The target is a CMP/dCMP-type deaminase domain-containing protein from Pseudomonadota.

Target sequence: MKWHYRFMELAKLVATWSKDTSTKTGAVIVGPDKEIRATGYNGFVRGVDDDVFERFERPTKYDFFEHAERNAVYNACLCGTCVKGCVLYATHFPCTDCTRAIIQSGIKLVVTNPLVIDKNTPHNTWRDRITYSEQMLKEAGVELMILPPQE

Starting minibinder: GLMEFFRKAESMTLEELLAERAELSREADRLFEEIKTSDDYDVLEELGMVYQMRGGIALAIERQEEEAQ

Predicted complex (target, then binder):
């Protein structure tokens, strides 16, 4: 199994730790010698009560949940671990918020899975999210790889 | 389809792979411009396909660079 697929499987495993009932996301940050430097999954920030069911309902949920990618970056920060020049594996395409965090932390490559287009989400919402994140990565010199599925 | 494309990529030279990556990047840019004026979800799906193809090319490039060292 190629290393990219191995680390993506680890990100998927980490995603299963999420309490999110709709979309569980995971992220793994890996150094140049293939050492794992941090992981993250989407969920409430550290210490905030995630047994209050009203906080899982939209729109309140958006105020309490942190994304897997940002959690991975902040977990590295918490441990004093540098992520400059690392690869970030994310189960889902990064939103613009996470894309800014990825760039500012010095990550050089983002590896993620193919987009799953949900037609219940407006077309212009998809367009703006995809184009702004991809444009920021391109301008910052951060490579984006969509990992093709294995059979 | 995609699997045939990825199989073909395994037989390309590094020069051919780099050219294919550039072409797929130009196609992605063209699709980005098209979605500014189109509400057709098929354009978004085409972009997703181009991203997957470019990912497969990137993997093939990495394999050849590792073999050359």
């Amino acid at each position: 199994m190629k290393w990219h697929y191995r680390f993506m499987e680890l990100a998927k495993l980490v995603a299963t730790w999420s309490k999110d009932t709709s979309t569980k996301t995971g992220a793994v940050i890996v150094g140049p010698d293939k050492e794992i430097r941090a992981t993250g999954y989407n969920g409430f920030v550290r210490g905030v009560d995630d047994d209050v069911f009203e906080r899982f309902e939209r729109p309140t949920k958006y105020d309490f949940f942190e994304h897997a990618e940002r959690n991975a970056v902040y977990n590295a920060c918490l441990c004093g671990t540098c992520v400059k020049g690392c690869v970030l594996y994310a189960t889902h395409f990064p939103c613009t918020d996470c894309t800014r965090a990825i760039i500012q932390s010095g990550i050089k490559l983002v590896v993620t899975n193919p987009l799953v287009i949900d037609k219940n989400t407006p077309h212009n919402t998809w367009r703006d999210r995809i184009t702004y994140s991809e444009q920021m990565l391109k301008e910052a010199g951060v490579e984006l790889m969509i990992l093709p599925p294995q059979e | 389809g995609l699997m045939e494309f990825f199989r073909k990529a395994e037989s390309m030279t590094l020069e051919e792979l780099l050219a294919e990556r550039a072409e797929l990047s130009r196609e992605a840019d063209r699709l980005f411009e098209e979605i500014k004026t189109s509400d057709d979800y098929d354009v978004l799906e085409e972009l997703g396909m181009v991203y997957q193809m470019r990912g497969g090319i990137a993997l093939a490039i990495e394999r050849q660079e590792e073999e050359a060292q």

Every structure and every change in binding described here is computed, not measured.

## Variant 1

We begin with F to I at position 32 and L to V at position 59. The binder's F32 rests on target T131, and its L59 on target Y5, M145, L147 and P148. According to the structural model, the pair leaves binding about the same, so the starting design remains the current lead. I32 adds target E134, while the shorter V59 keeps only P148. A gain and a loss may cancel.

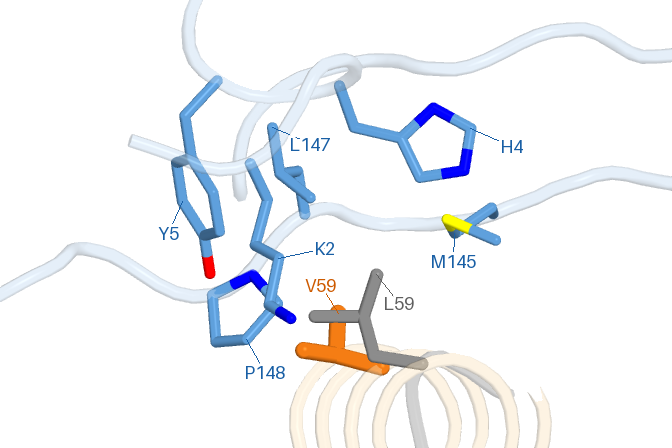
L to V at position 59 near target Y5, M145, L147 and P148, with the old side chain gray, the new one orange and target residues blue. The close-ups each come from a single predicted structure, whose polar contacts are dashed; the text follows the consensus of the predictions, so the two can differ.

## Variant 2

Next come L to Y at position 44, which packs against target H123 and W126, and E to L at position 62, which hydrogen-bonds to target H4. On this prediction, binding would be weaker, and we keep neither. The binder cannot be placed reliably, so the cause is uncertain, though leucine's side chain cannot supply that hydrogen bond.

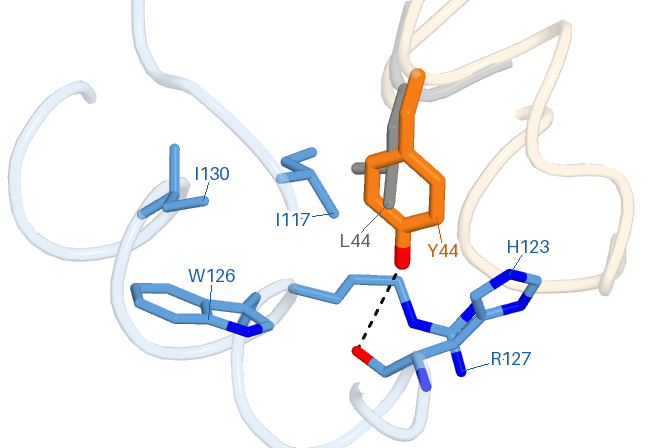
L to Y at position 44, with target H123 and W126.

## Variant 3

Now take G to N at position 48, a site in the third helix with no lasting target contact. Once asparagine is there, predicted affinity is far higher, and this becomes the current lead. N48 lies against target P114 and L115 and hydrogen-bonds to the L115 backbone. It probably anchors the helix to this loop, as glycine, lacking a side chain, could not.

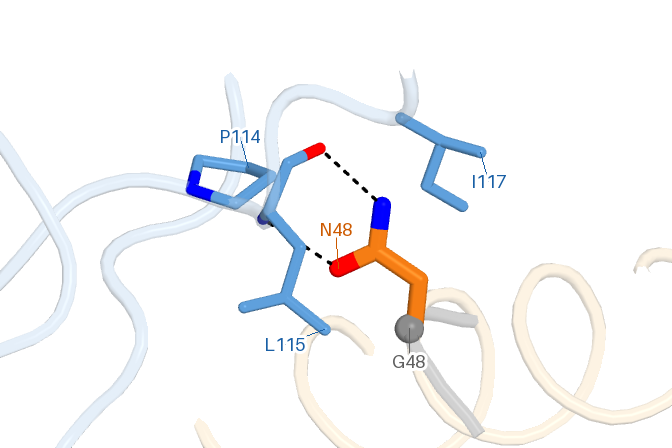
G to N at position 48, with target P114, L115 and I117.

## Variant 4

Here we pair F to V at position 6, beside target P148, with E to N at position 62, the partner of target H4. With both, modelled affinity stays about where it was, and the lead stands. V6 still meets P148, but N62 only grazes H4 and M145. A new salt bridge from binder R7 to target E151 may offset the lost hydrogen bond.

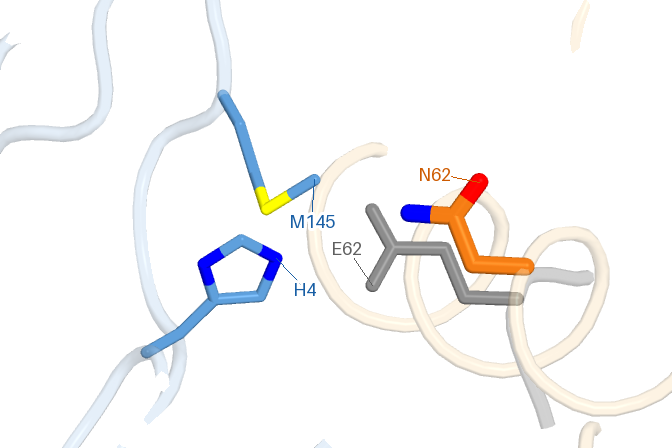
E to N at position 62, with target H4 and M145.

## Variant 5

F to I at position 32 returns, with D to P at position 39. In the current lead, F32 touches target I130, T131 and E134, and the loop residue D39 forms a salt bridge with target R127. For this pair, the model expects binding to rise, and both are carried forward. I32 keeps T131 and E134, while P39 packs against target H123 and hydrogen-bonds to it through the backbone. Proline may steady the binder's loop, but neither mutation is tested alone.

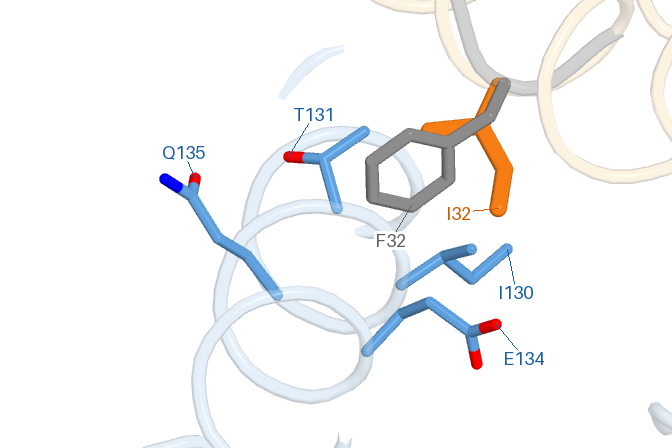
F to I at position 32, with target I130, T131 and E134.

## Variant 6

Consider M to E at position 3, which touches target E151, and N to G at position 48, which holds target P114, L115 and I117. The predicted verdict is worsened binding, so both are dropped. E3 has no stable contact, perhaps repelled by E151, and G48 merely brushes L115, without the hydrogen bond.

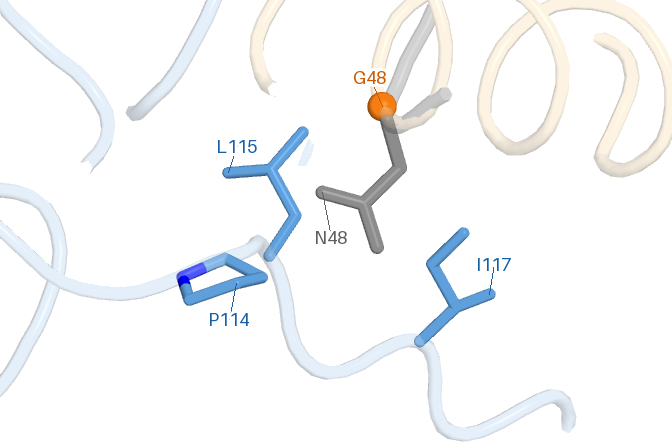
N to G at position 48, with target P114, L115 and I117.

## Variant 7

We try K to E at position 36, against target T131, and G to A at position 55, which skims target M145, I146 and P148. According to the model, these decrease binding, and the lead is unchanged. Both new residues keep the same partners, so their contacts do not explain the decline.

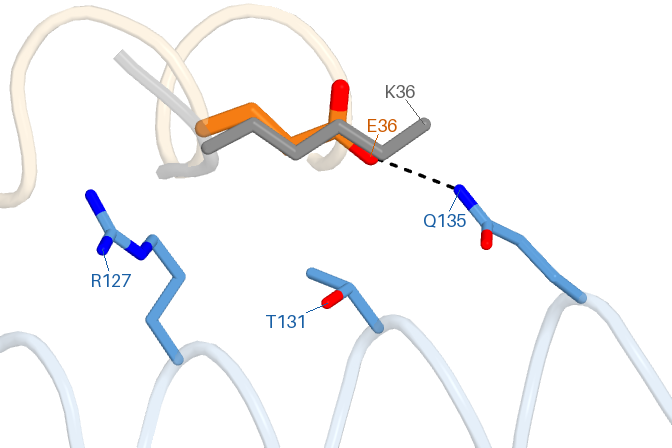
K to E at position 36, with target R127 and T131.

## Variant 8

This variant has F to L at position 6, on target P148, and K to Y at position 36, on target T131. The prediction is that binding would be stronger, giving us a new current lead. L6 extends to target P149 and Y36 to target Y132, while binder R7 pairs with target E151. Broader packing at either site could be responsible.

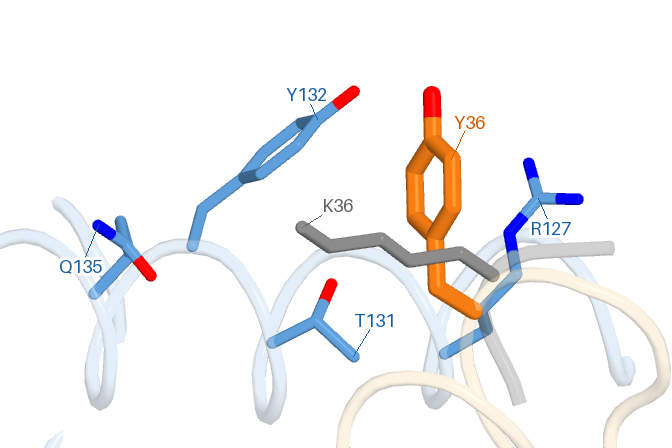
K to Y at position 36, with target T131 and Y132.

## Variant 9

Y to F at position 36 removes just the hydroxyl from the ring touching target T131 and Y132. With that gone, affinity is expected to be lower, so tyrosine stays. F36 loses T131 and only skims target R127 and Y132. The hydroxyl may help seat the ring, although no hydrogen bond from it is seen.

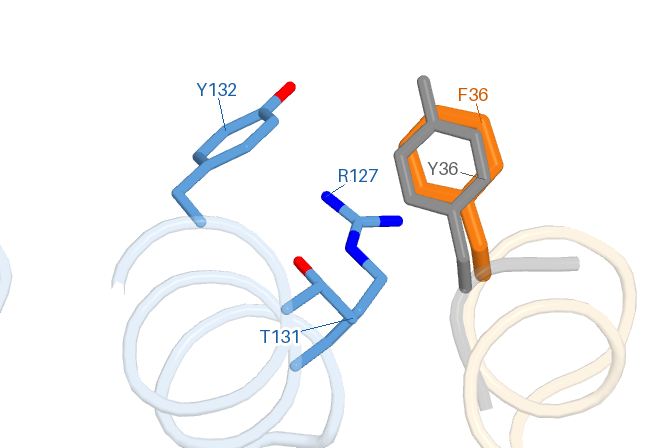
Y to F at position 36, with target R127, T131 and Y132.

## Variant 10

Now we combine M to E at position 3, on target P149 and E151, with L to I at position 44, on target L115 and I117. With these, computed affinity falls, and we retain neither. E3 again finds no partner, and binder R7 loses its salt bridge. I44 trades L115 for target W126 and I130. Charge repulsion or the altered branching could each contribute.

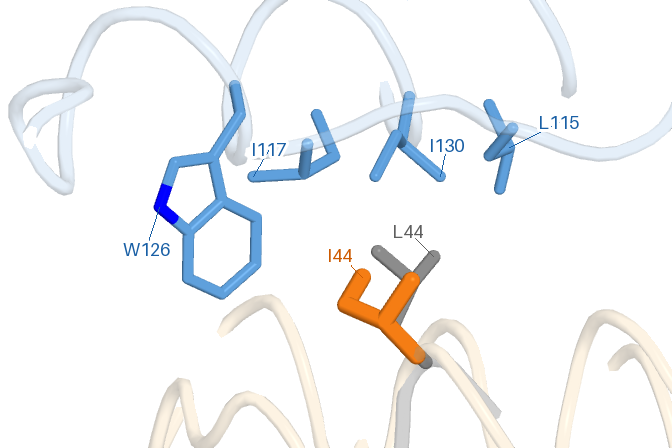
L to I at position 44, with target L115, I117, W126 and I130.

## Variant 11

The mutation is R to Q at position 54, where arginine lightly touches target L144. Here the model expects binding to fall, and arginine is kept. Q54 makes no lasting contact, and binder Y51 also loses L144. Arginine may support its neighbor, but its own faint contact explains little.

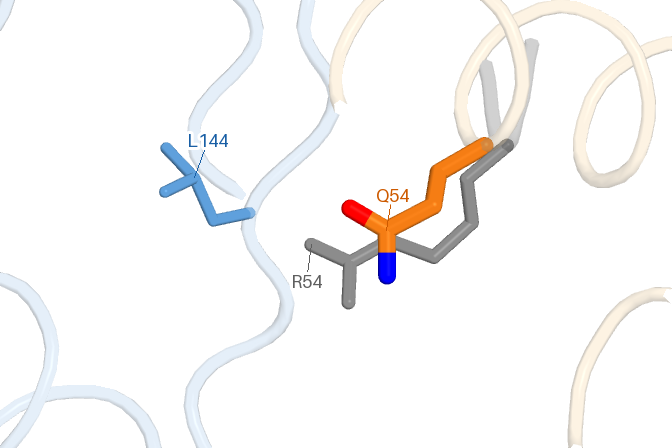
R to Q at position 54, with target L144.

## Variant 12

Take R to I at position 7, salt-bridged to target E151, and R to K at position 54, near target L144. The modelled verdict is poorer binding, and the lead holds. Neither replacement keeps a steady contact. The lost salt bridge is a plausible cost, though lysine, despite its charge, may also substitute poorly at 54.

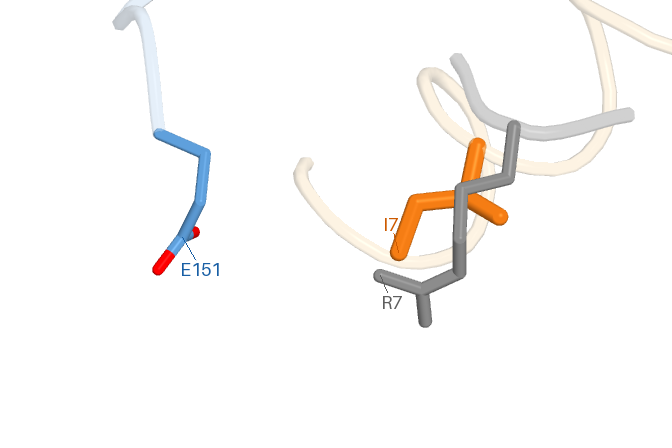
R to I at position 7, with target E151.

## Variant 13

Next are Y to E at position 36, on target T131 and Y132, and P to E at position 39, on target H123, W126 and R127. According to the structural model, they reduce binding, so both are set aside. E36 keeps only T131, and E39 scarcely reaches H123. Neither pairs with R127, suggesting that this patch favors ring packing over added negative charge.

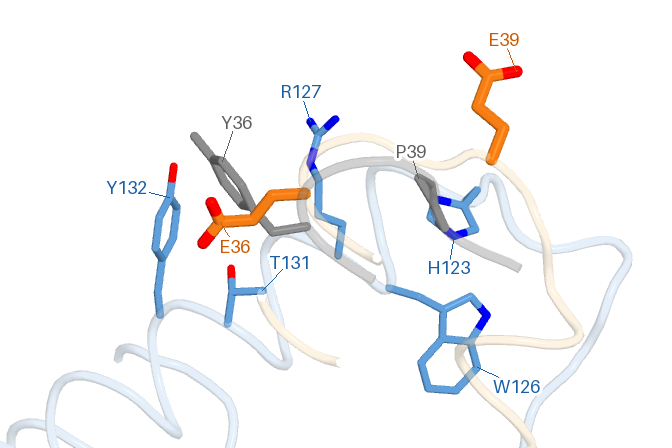
Y to E at position 36 and P to E at position 39, with target H123, W126, R127, T131 and Y132.

## Variant 14

L to K at position 44 changes a residue lying on target L115 and I117. On this prediction, binding would weaken, and leucine remains. K44 touches I117 and target W126 but leaves L115. Its charge probably suits these nonpolar neighbors poorly.

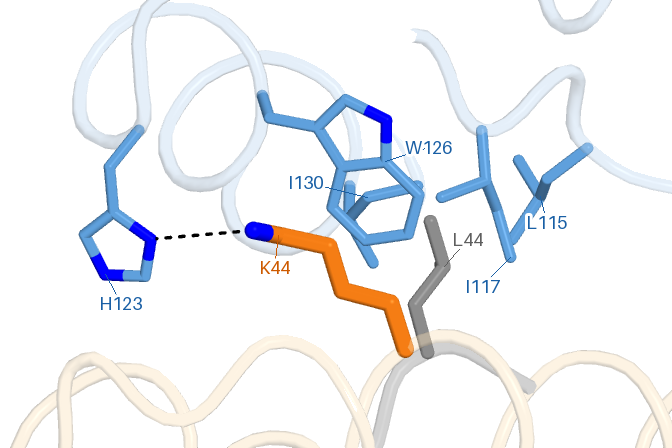
L to K at position 44, with target L115, I117 and W126.

## Variant 15

We revert L to F at position 6, on target P148 and P149, and N to G at position 48, on target P114 and L115. Once both are in, predicted affinity is far lower, and the lead stands. F6 loses P149, as do binder L2 and M3, and G48 hardly meets L115. Losing the asparagine anchor likely matters, given variant 3, but position 6 may share the cost.

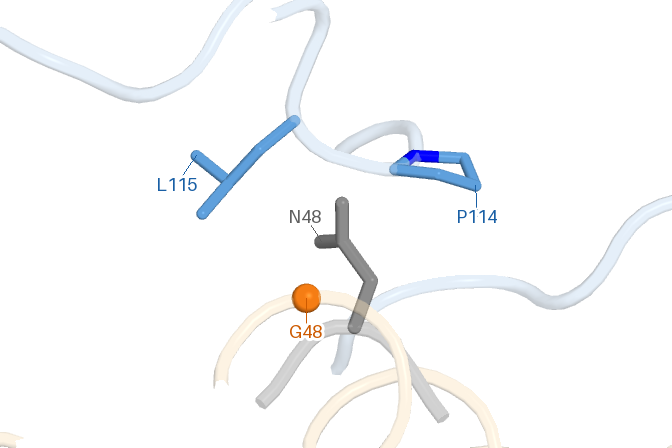
N to G at position 48, with target P114 and L115.

## Variant 16

Here are L to S at position 44, against target L115 and I117, and R to F at position 54, beside target L144. With these, modelled affinity falls sharply, and neither is adopted. S44 retains only I117, and F54 has no stable partner. Either may contribute, but every replacement modelled confidently at 44 loses L115, suggesting that leucine's shape matters.

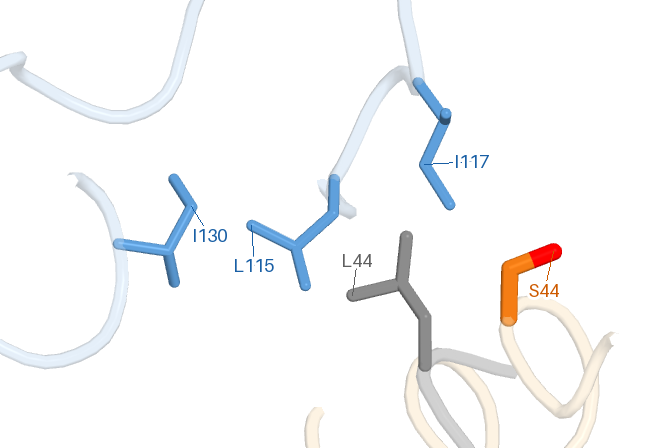
L to S at position 44, with target L115 and I117.

## Variant 17

We try M to Y at position 3, on target P149 and E151, and D to S at position 29, salt-bridged to target K138 but near the like-charged target E134. The model expects binding to fall, so the lead is unchanged. Y3 keeps its partners and adds a hydrogen bond to the P149 backbone, while S29 only grazes K138. The lost salt bridge may outweigh that gain.

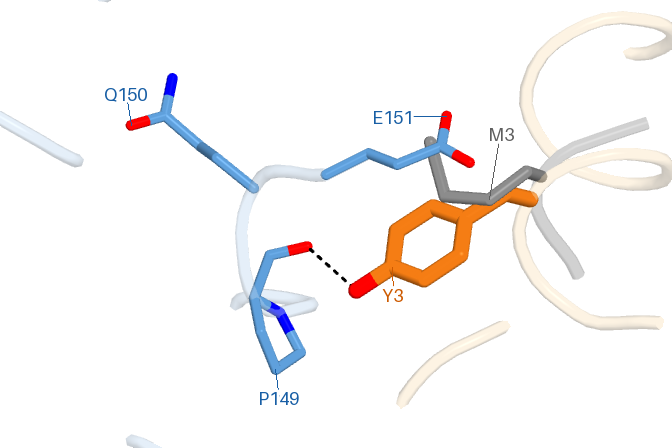
M to Y at position 3, with target P149 and E151.

## What the predictions favor

The best design is variant 8, predicted to bind far better than the start, with a confidently modelled interface. It carries L6, I32, Y36, P39 and N48.

Final sequence: GLMEFLRKAESMTLEELLAERAELSREADRLIEEIYTSPDYDVLEELNMVYQMRGGIALAIERQEEEAQ

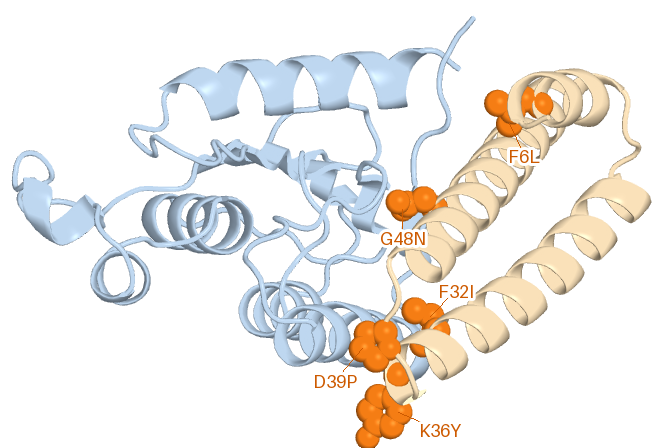
The final complex, with the target pale blue, the binder pale orange and side chains that differ from the start as orange spheres.

The predictions most clearly favor asparagine at binder position 48, hydrogen-bonded to the target's L115 backbone, with leucine at 44 packing alongside. Along the target's helix from H123 to E134, they favor tyrosine at 36 and, as a pair, isoleucine at 32 and proline at 39. Binder Y41, Y51 and L59 supply further packing, though their individual contributions are untested.

Against the target's tail, the preferred binder has nonpolar M3 and L6. It keeps R7 opposite target E151, D29 opposite target K138, and arginine at 54. The predictions argue against glycine at 48, lysine at 44, phenylalanine at 36 and glutamine at 54 and, less firmly because the evidence comes from paired mutations, against glutamate at 3, 36 or 39.